Side-chain recognition between a minibinder and guanylate kinase

The target was guanylate kinase, with the sequence: MNKVVILSAPSGAGKTTIVHALLQAGLPLGFSISATSRPAREHETNGVDYYFFTVEDFKEKIAHHEFIEWEEVYDGLFYGTLKTELERVWKSGQAIVFDVDVKGGVNLKKHFSETALSIFIQPPSVKELEKRLRNRKTETEESIKKRIDRARYELGFASQFDVVVVNDNLEEAVNKANNLVKDFLAK

The starting design was a 64-residue minibinder: SKEQELFDDLVRGIRDEDEFAMESALDRYRDYVPSVTKSELVKRLAGYVDDAGLLRLHRAFKAS

The site had two sides. On one, the target's Ser11 and Gly12 loop adjoined helices bearing nonpolar Leu129 and Leu133 and basic Arg136, Lys146 and Arg147. On the other, strands presented Glu71, Val73, Tyr74 and Tyr79 near Arg38 and Tyr50. All structures and effects described here were computed from models of the interface, not measured. In each contact below, the residue making it is the binder's and its partners are the target's.

The first variant changed Glu23 to Asp in binder helix 2, where the glutamate formed salt bridges with Arg147 and Arg150. Predicted binding was about the same, and the start remained the working design. The aspartate could not be placed reliably, though keeping the negative charge may have sufficed.

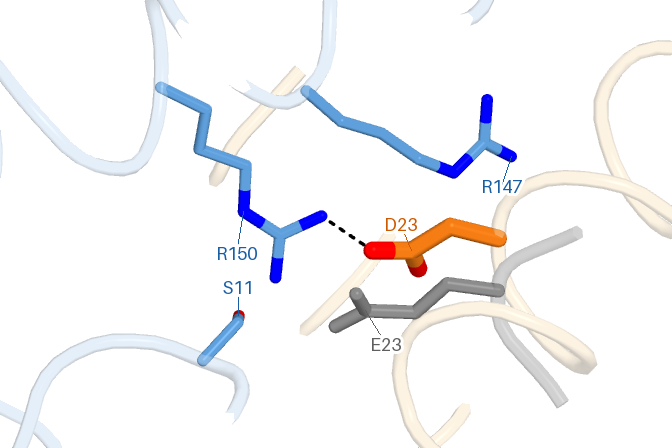
Glu23 to Asp beside target Ser11, Arg147 and Arg150, with the old side chain gray, the new one orange and target residues blue. Dashes in these pictures mark polar contacts in a single prediction; the text goes by what most predictions agree on, which may be fewer bonds.

In helix 3, Ser39 to Asn was paired with Val42 to Met. The serine had grazed Tyr74, while the valine lay against Val73 and Tyr74. This variant was predicted to bind far better and became the working design. Both new residues rested on Tyr74, and Asn39 hydrogen-bonded to the backbone and side chain of Asp75. The amide's longer reach probably helped, although neither mutation was tried alone.

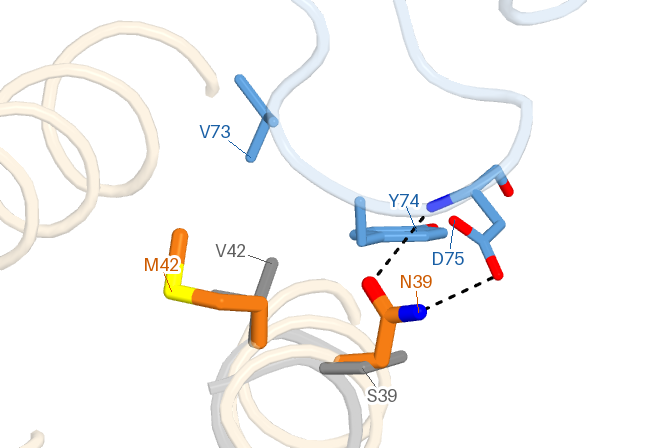
Ser39 to Asn and Val42 to Met, with target Val73, Tyr74 and Asp75.

Next came Glu19 to Asp in helix 2 and Ser64 to Gln at the C terminus. Glu19 had hydrogen-bonded to the Gly12 backbone, and Ser64 had no lasting partner. The pair was predicted to bind better and was carried forward. Asp19 lay against Ser11, Gln64 brushed Lys146, and Glu23 gained packing against Arg147. Helix 2 may have seated more comfortably, but the credit could not be divided.

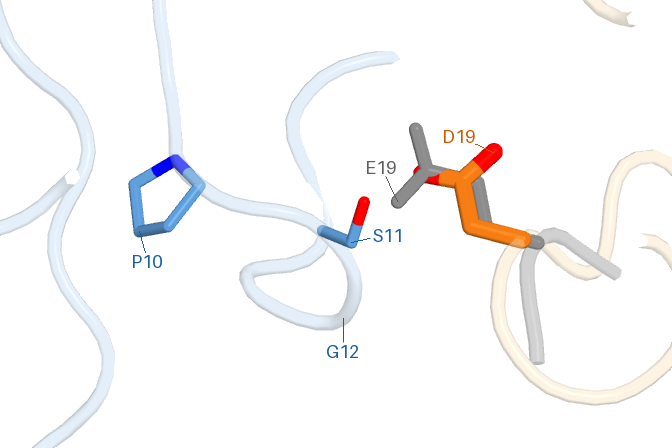
Glu19 to Asp, with target Pro10, Ser11 and Gly12.

Phe20 to Ser was combined with Asn39 to Val. From helix 2, the phenyl ring had contacted Ser11, Gly12, Leu129, Leu133 and Arg147, while Asn39 held Tyr74 and Asp75. Predicted binding was far worse. Ser20 hydrogen-bonded to Arg147 but left the leucines behind, and Val39 kept Tyr74 without bonding to Asp75. Both the nonpolar and the polar losses plausibly contributed.

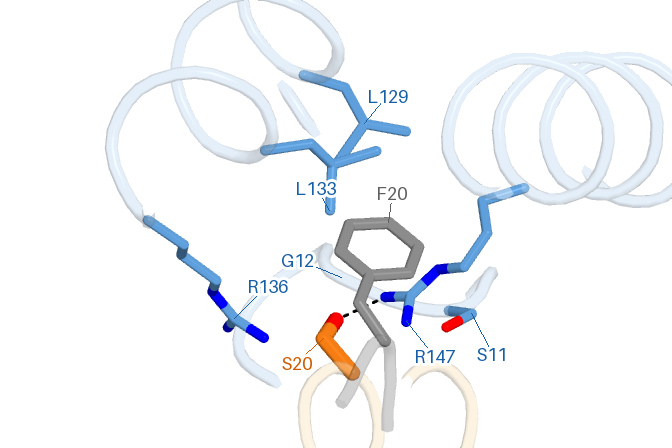
Phe20 to Ser, with target Ser11, Gly12, Leu129, Leu133 and Arg147.

Leu57 to Ala trimmed a helix 4 residue that had no persistent contact with the target. The variant was predicted to bind better and replaced the working design. Ala57 also lacked a partner, but Glu17 gained a hydrogen bond to His20, and Asp19 one to Thr16. Phe20 traded Ser11 and Gly12 for Arg132, and Glu23 lost its packing against Arg147. The effect appeared indirect, perhaps a shift in how the binder's helices sat.

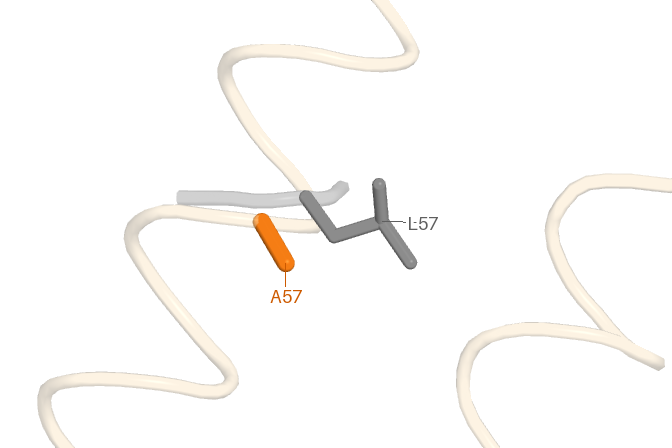
Leu57 to Ala, with no target residue near enough to be drawn.

Asn39 to Thr replaced the amide that lay on Tyr74 and bonded to Asp75. The result was predicted to bind worse. Thr39 retained only the tyrosine contact, and elsewhere Lys38 lost its bond to the Glu72 backbone. Like serine and valine, threonine failed to engage Asp75, suggesting that this position needed reach as well as a hydrogen-bond donor.

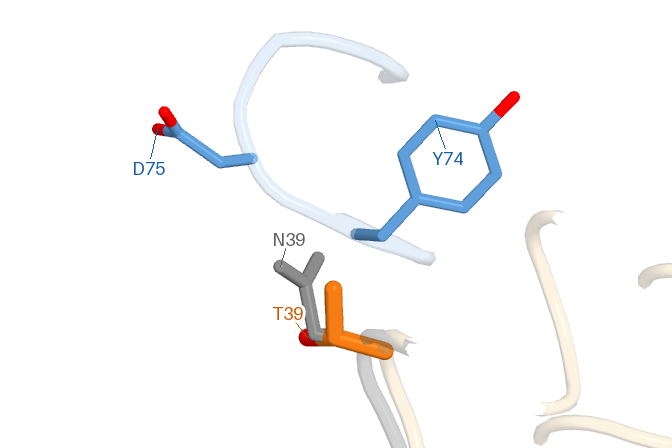
Asn39 to Thr, with target Tyr74 and Asp75.

Phe20 to Leu exchanged the ring now lying against Leu129, Arg132, Leu133 and Arg136. Predicted binding hardly changed, and phenylalanine stayed. Leu20 covered much the same patch, touching Gly12 in place of Leu129, so nonpolar bulk seemed to matter more than aromaticity.

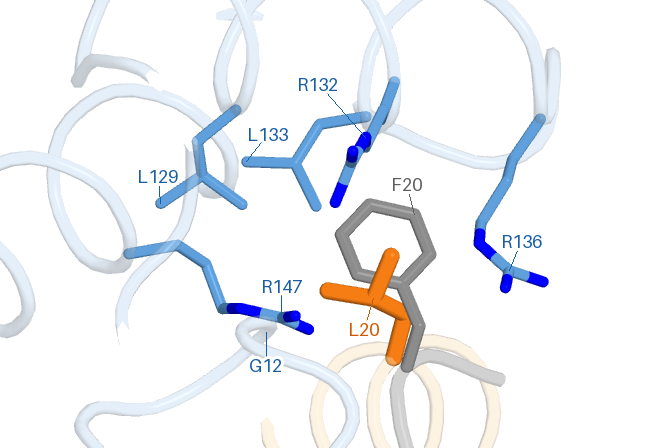
Phe20 to Leu, with target Gly12, Leu129, Arg132, Leu133 and Arg136.

Two loop mutations followed, Glu17 to Val and Gln64 to Asp. Glu17 had hydrogen-bonded to His20, and Gln64 had lightly touched Arg150. Together they were predicted to worsen binding. Val17 merely skimmed Thr16, Asp64 found no steady partner, and bonds from Lys38 and Asn39 to the target were lost. Removing the histidine's polar partner was one possible cause.

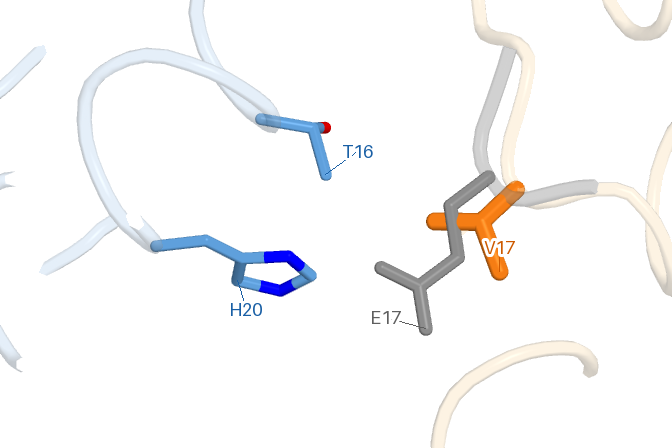
Glu17 to Val, with target Thr16 and His20.

In helix 4, Leu54 to Phe accompanied Arg56 to Pro. The leucine had rested on Val73, and the arginine had just reached Thr16. This variant was predicted to bind far worse. Neither new residue had a well-defined placement. Proline lacks the backbone hydrogen that a helix uses and may have distorted it, while the larger ring may have fitted poorly.

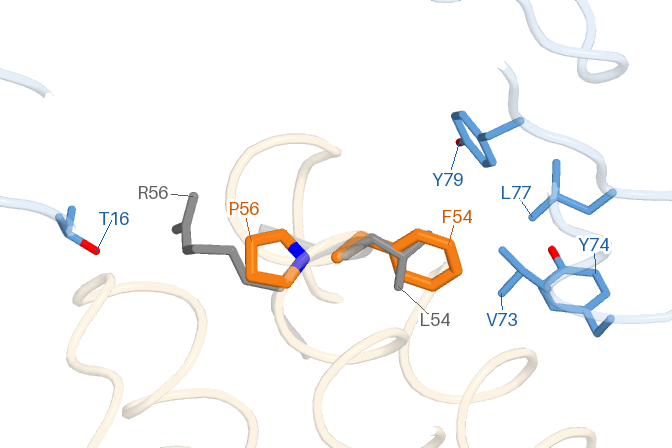
Leu54 to Phe and Arg56 to Pro, with target Thr16, Val73, Tyr74, Leu77 and Tyr79.

Asp27 to Ser removed a helix 2 carboxylate that paired with Lys146 and hydrogen-bonded to Ser143, but sat near the like-charged Glu139. The variant was predicted to bind about as well and was not adopted. Ser27 hydrogen-bonded to Glu139 and Ser143. Relief of repulsion may have offset the lost salt bridges, which included that of Arg28 to Glu139.

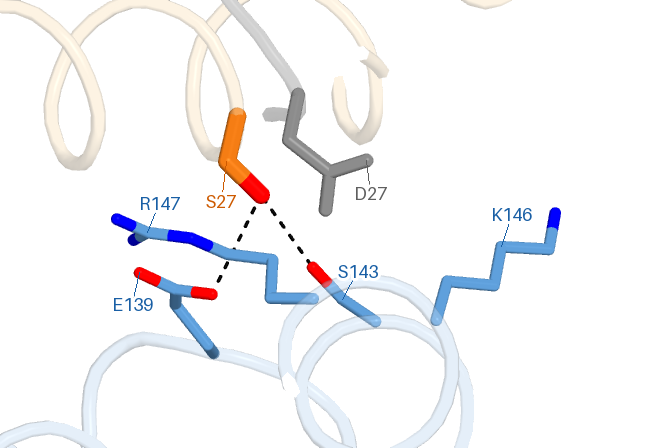
Asp27 to Ser, with target Glu139, Ser143, Lys146 and Arg147.

Asp51 to Tyr and Ala63 to Asp altered helix 4. Asp51, though near acidic Glu44, had formed salt bridges with Arg38 and Arg41 and hydrogen bonds with Tyr50 and Tyr79. Ala63 had only grazed Arg150 and Glu154. Far worse binding was predicted. The positions of both replacements were uncertain, but a bulky, neutral tyrosine seemed unlikely to sustain the aspartate's network. Asp63 may also have contributed.

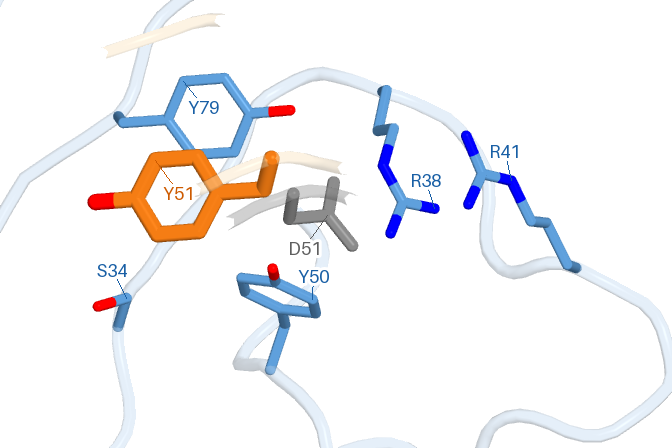
Asp51 to Tyr, with target Arg38, Arg41, Tyr50 and Tyr79.

Leu54 to Phe was then made alone, again replacing the leucine on Val73. It was predicted to bind far worse. The ring reached Val73, Tyr74 and Leu77, yet across the site Glu17 lost His20, Asp19 lost its bond to Thr16, and Glu23 lost its packing on Ser11. Extra bulk probably displaced the binder, so that more local contact came at a distant cost. Proline was therefore not needed to explain the earlier decline.

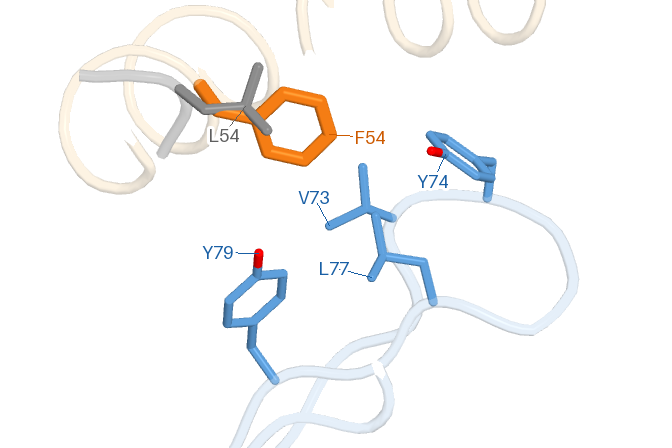
Leu54 to Phe, with target Val73, Tyr74, Leu77 and Tyr79.

Glu23 to Tyr came with Ala46 to Leu in helix 3. The glutamate had bonded to Ser11 and the Gly12 backbone and paired with Arg147, while the alanine brushed Tyr74. The combination was predicted to bind worse. Tyr23 lay against Ser11 and Arg150, and Leu46 against Tyr74, but this packing apparently did not compensate for the lost polar contacts.

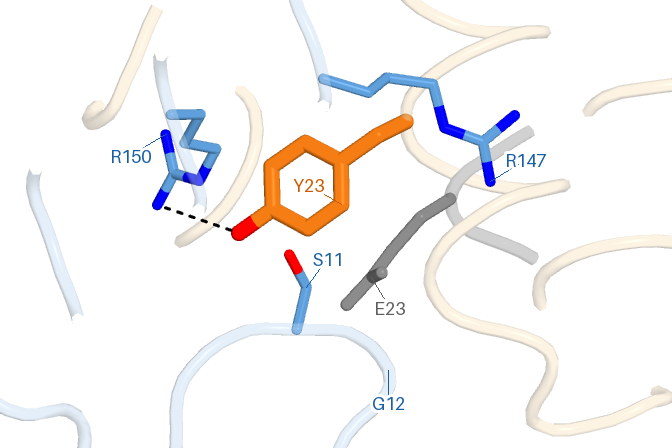
Glu23 to Tyr, with target Ser11, Gly12, Arg147 and Arg150.

Another variant joined Phe20 to Ile with Leu55 to Ser. Phe20 had covered the target's leucine and arginine patch, and Leu55 in helix 4 had marginal contact with Glu71 and Val73. Modelled binding became far worse. Ile20 touched Gly12, Leu133 and Arg136, Ser55 only skimmed Glu71, and Ser24 lost its bond to Arg147. Since leucine was tolerated at position 20, isoleucine's branching or serine's weaker support of the helix could have been responsible.

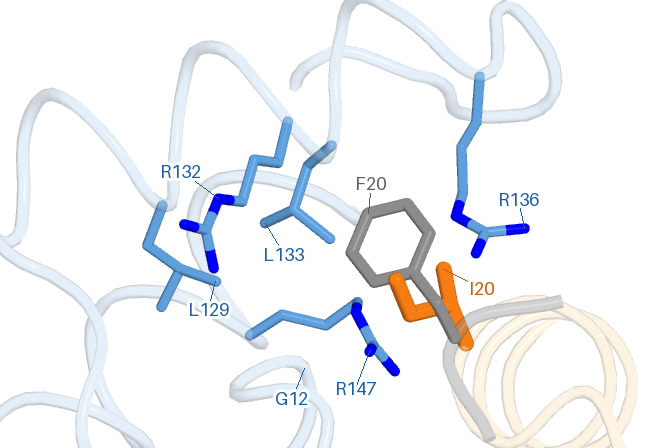
Phe20 to Ile, with target Gly12, Leu129, Arg132, Leu133 and Arg136.

Phe20 to Glu, at the same patch, was paired with Lys38 to Asn in helix 3, where the lysine bonded to the backbones of Glu72 and Val73. The prediction was for worse binding. Glu20 formed a salt bridge with Arg136 but gave up the leucines, and Asn38 reached only Val73. The new charge pair seemed insufficient to repay those losses.

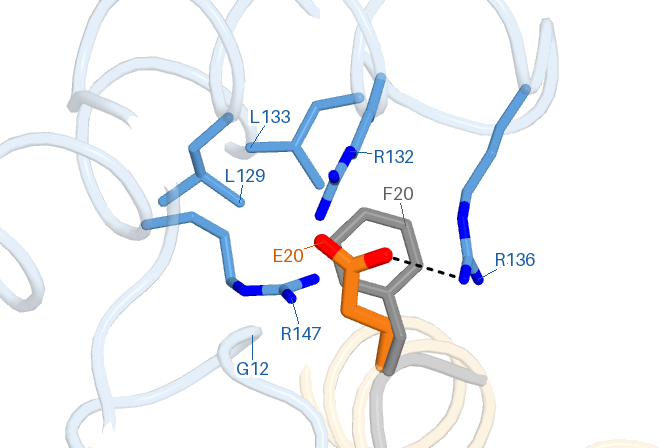
Phe20 to Glu, with target Gly12, Leu129, Leu133 and Arg136.

His58 to Trp and Ala63 to Trp put large rings on helix 4. The histidine had hydrogen-bonded to Glu71 and nestled against it and Val73, while the alanine lay at the edge of Arg150 and Glu154. This variant was predicted to bind far worse. Trp58 kept the packing without the bond, and Trp63 met Arg150. Glu17 and Lys38 lost their hydrogen bonds, suggesting that added bulk unsettled the wider interface.

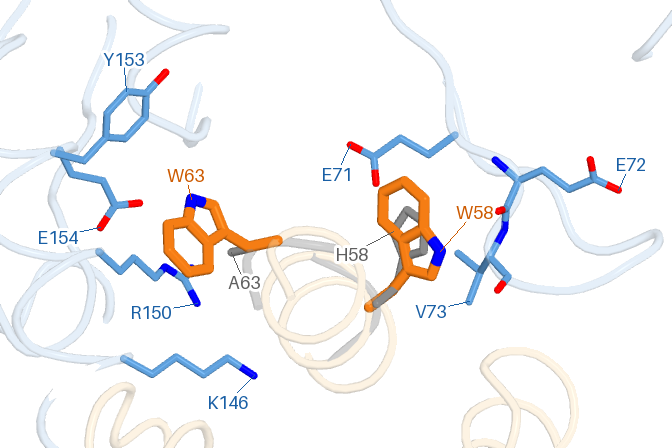
His58 to Trp and Ala63 to Trp, with target Glu71, Val73, Arg150 and Glu154.

Glu23 to Lys was tried with His58 to Trp. Glu23 had engaged Ser11, Gly12 and Arg147, and His58 had engaged Glu71 and Val73. Binding was predicted to be far worse. Lys23 still bonded to Ser11 but placed a positive charge beside Arg147, while Trp58 this time kept the bond to Glu71. Repulsion and bulk were both plausible causes, and their shares could not be separated.

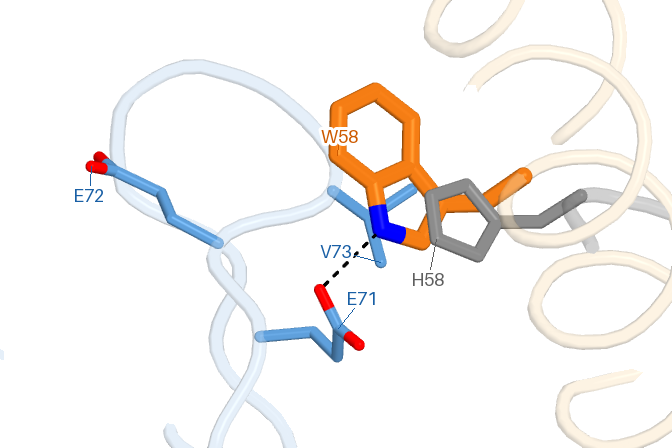
His58 to Trp, with target Glu71, Glu72 and Val73.

The best design carried Glu19 to Asp, Ser39 to Asn, Val42 to Met, Leu57 to Ala and Ser64 to Gln. It was predicted to bind far better than the start, with a confidently modelled interface. Its sequence was: SKEQELFDDLVRGIRDEDDFAMESALDRYRDYVPSVTKNELMKRLAGYVDDAGLLRAHRAFKAQ

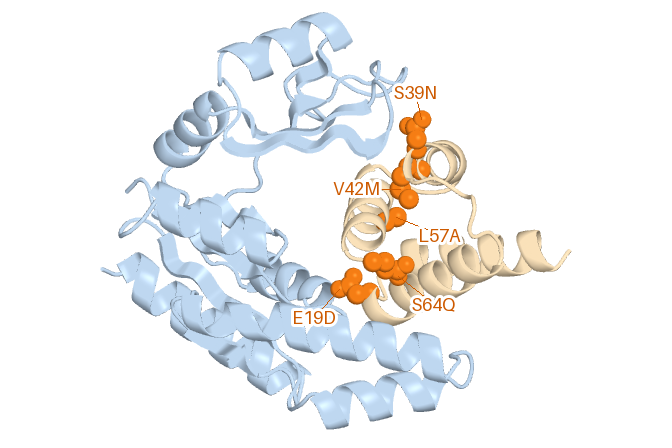
The final complex, with the target pale blue, the binder pale orange and side chains that differ from the start as orange spheres.

On the target's helical side, the predictions favored phenylalanine or leucine at binder position 20, over Leu133 and its neighbors, and an acidic residue at 23 near Arg147. Glu17 and Asp19 supplied hydrogen bonds to His20 and Thr16, while position 27 accepted aspartate or serine. On the strand side, they favored asparagine at 39 to reach Asp75, together with methionine at 42 against Val73 and Tyr74. The best design also kept Lys38 on the target's strand backbone, Asp51 among its arginines and tyrosines, Leu54 on Val73, and His58, Arg59 and Lys62 around Glu71. Away from direct contact, alanine was preferred to leucine at 57.

The clearest things to avoid, each tested alone, were phenylalanine at 54 and threonine at 39. Paired mutations also argued, less directly, against polar residues at 20, lysine or tyrosine at 23, large rings at 51 and 58, and proline in helix 4. Overall, the predictions favored side chains whose size and polarity kept both sides of the site engaged at once.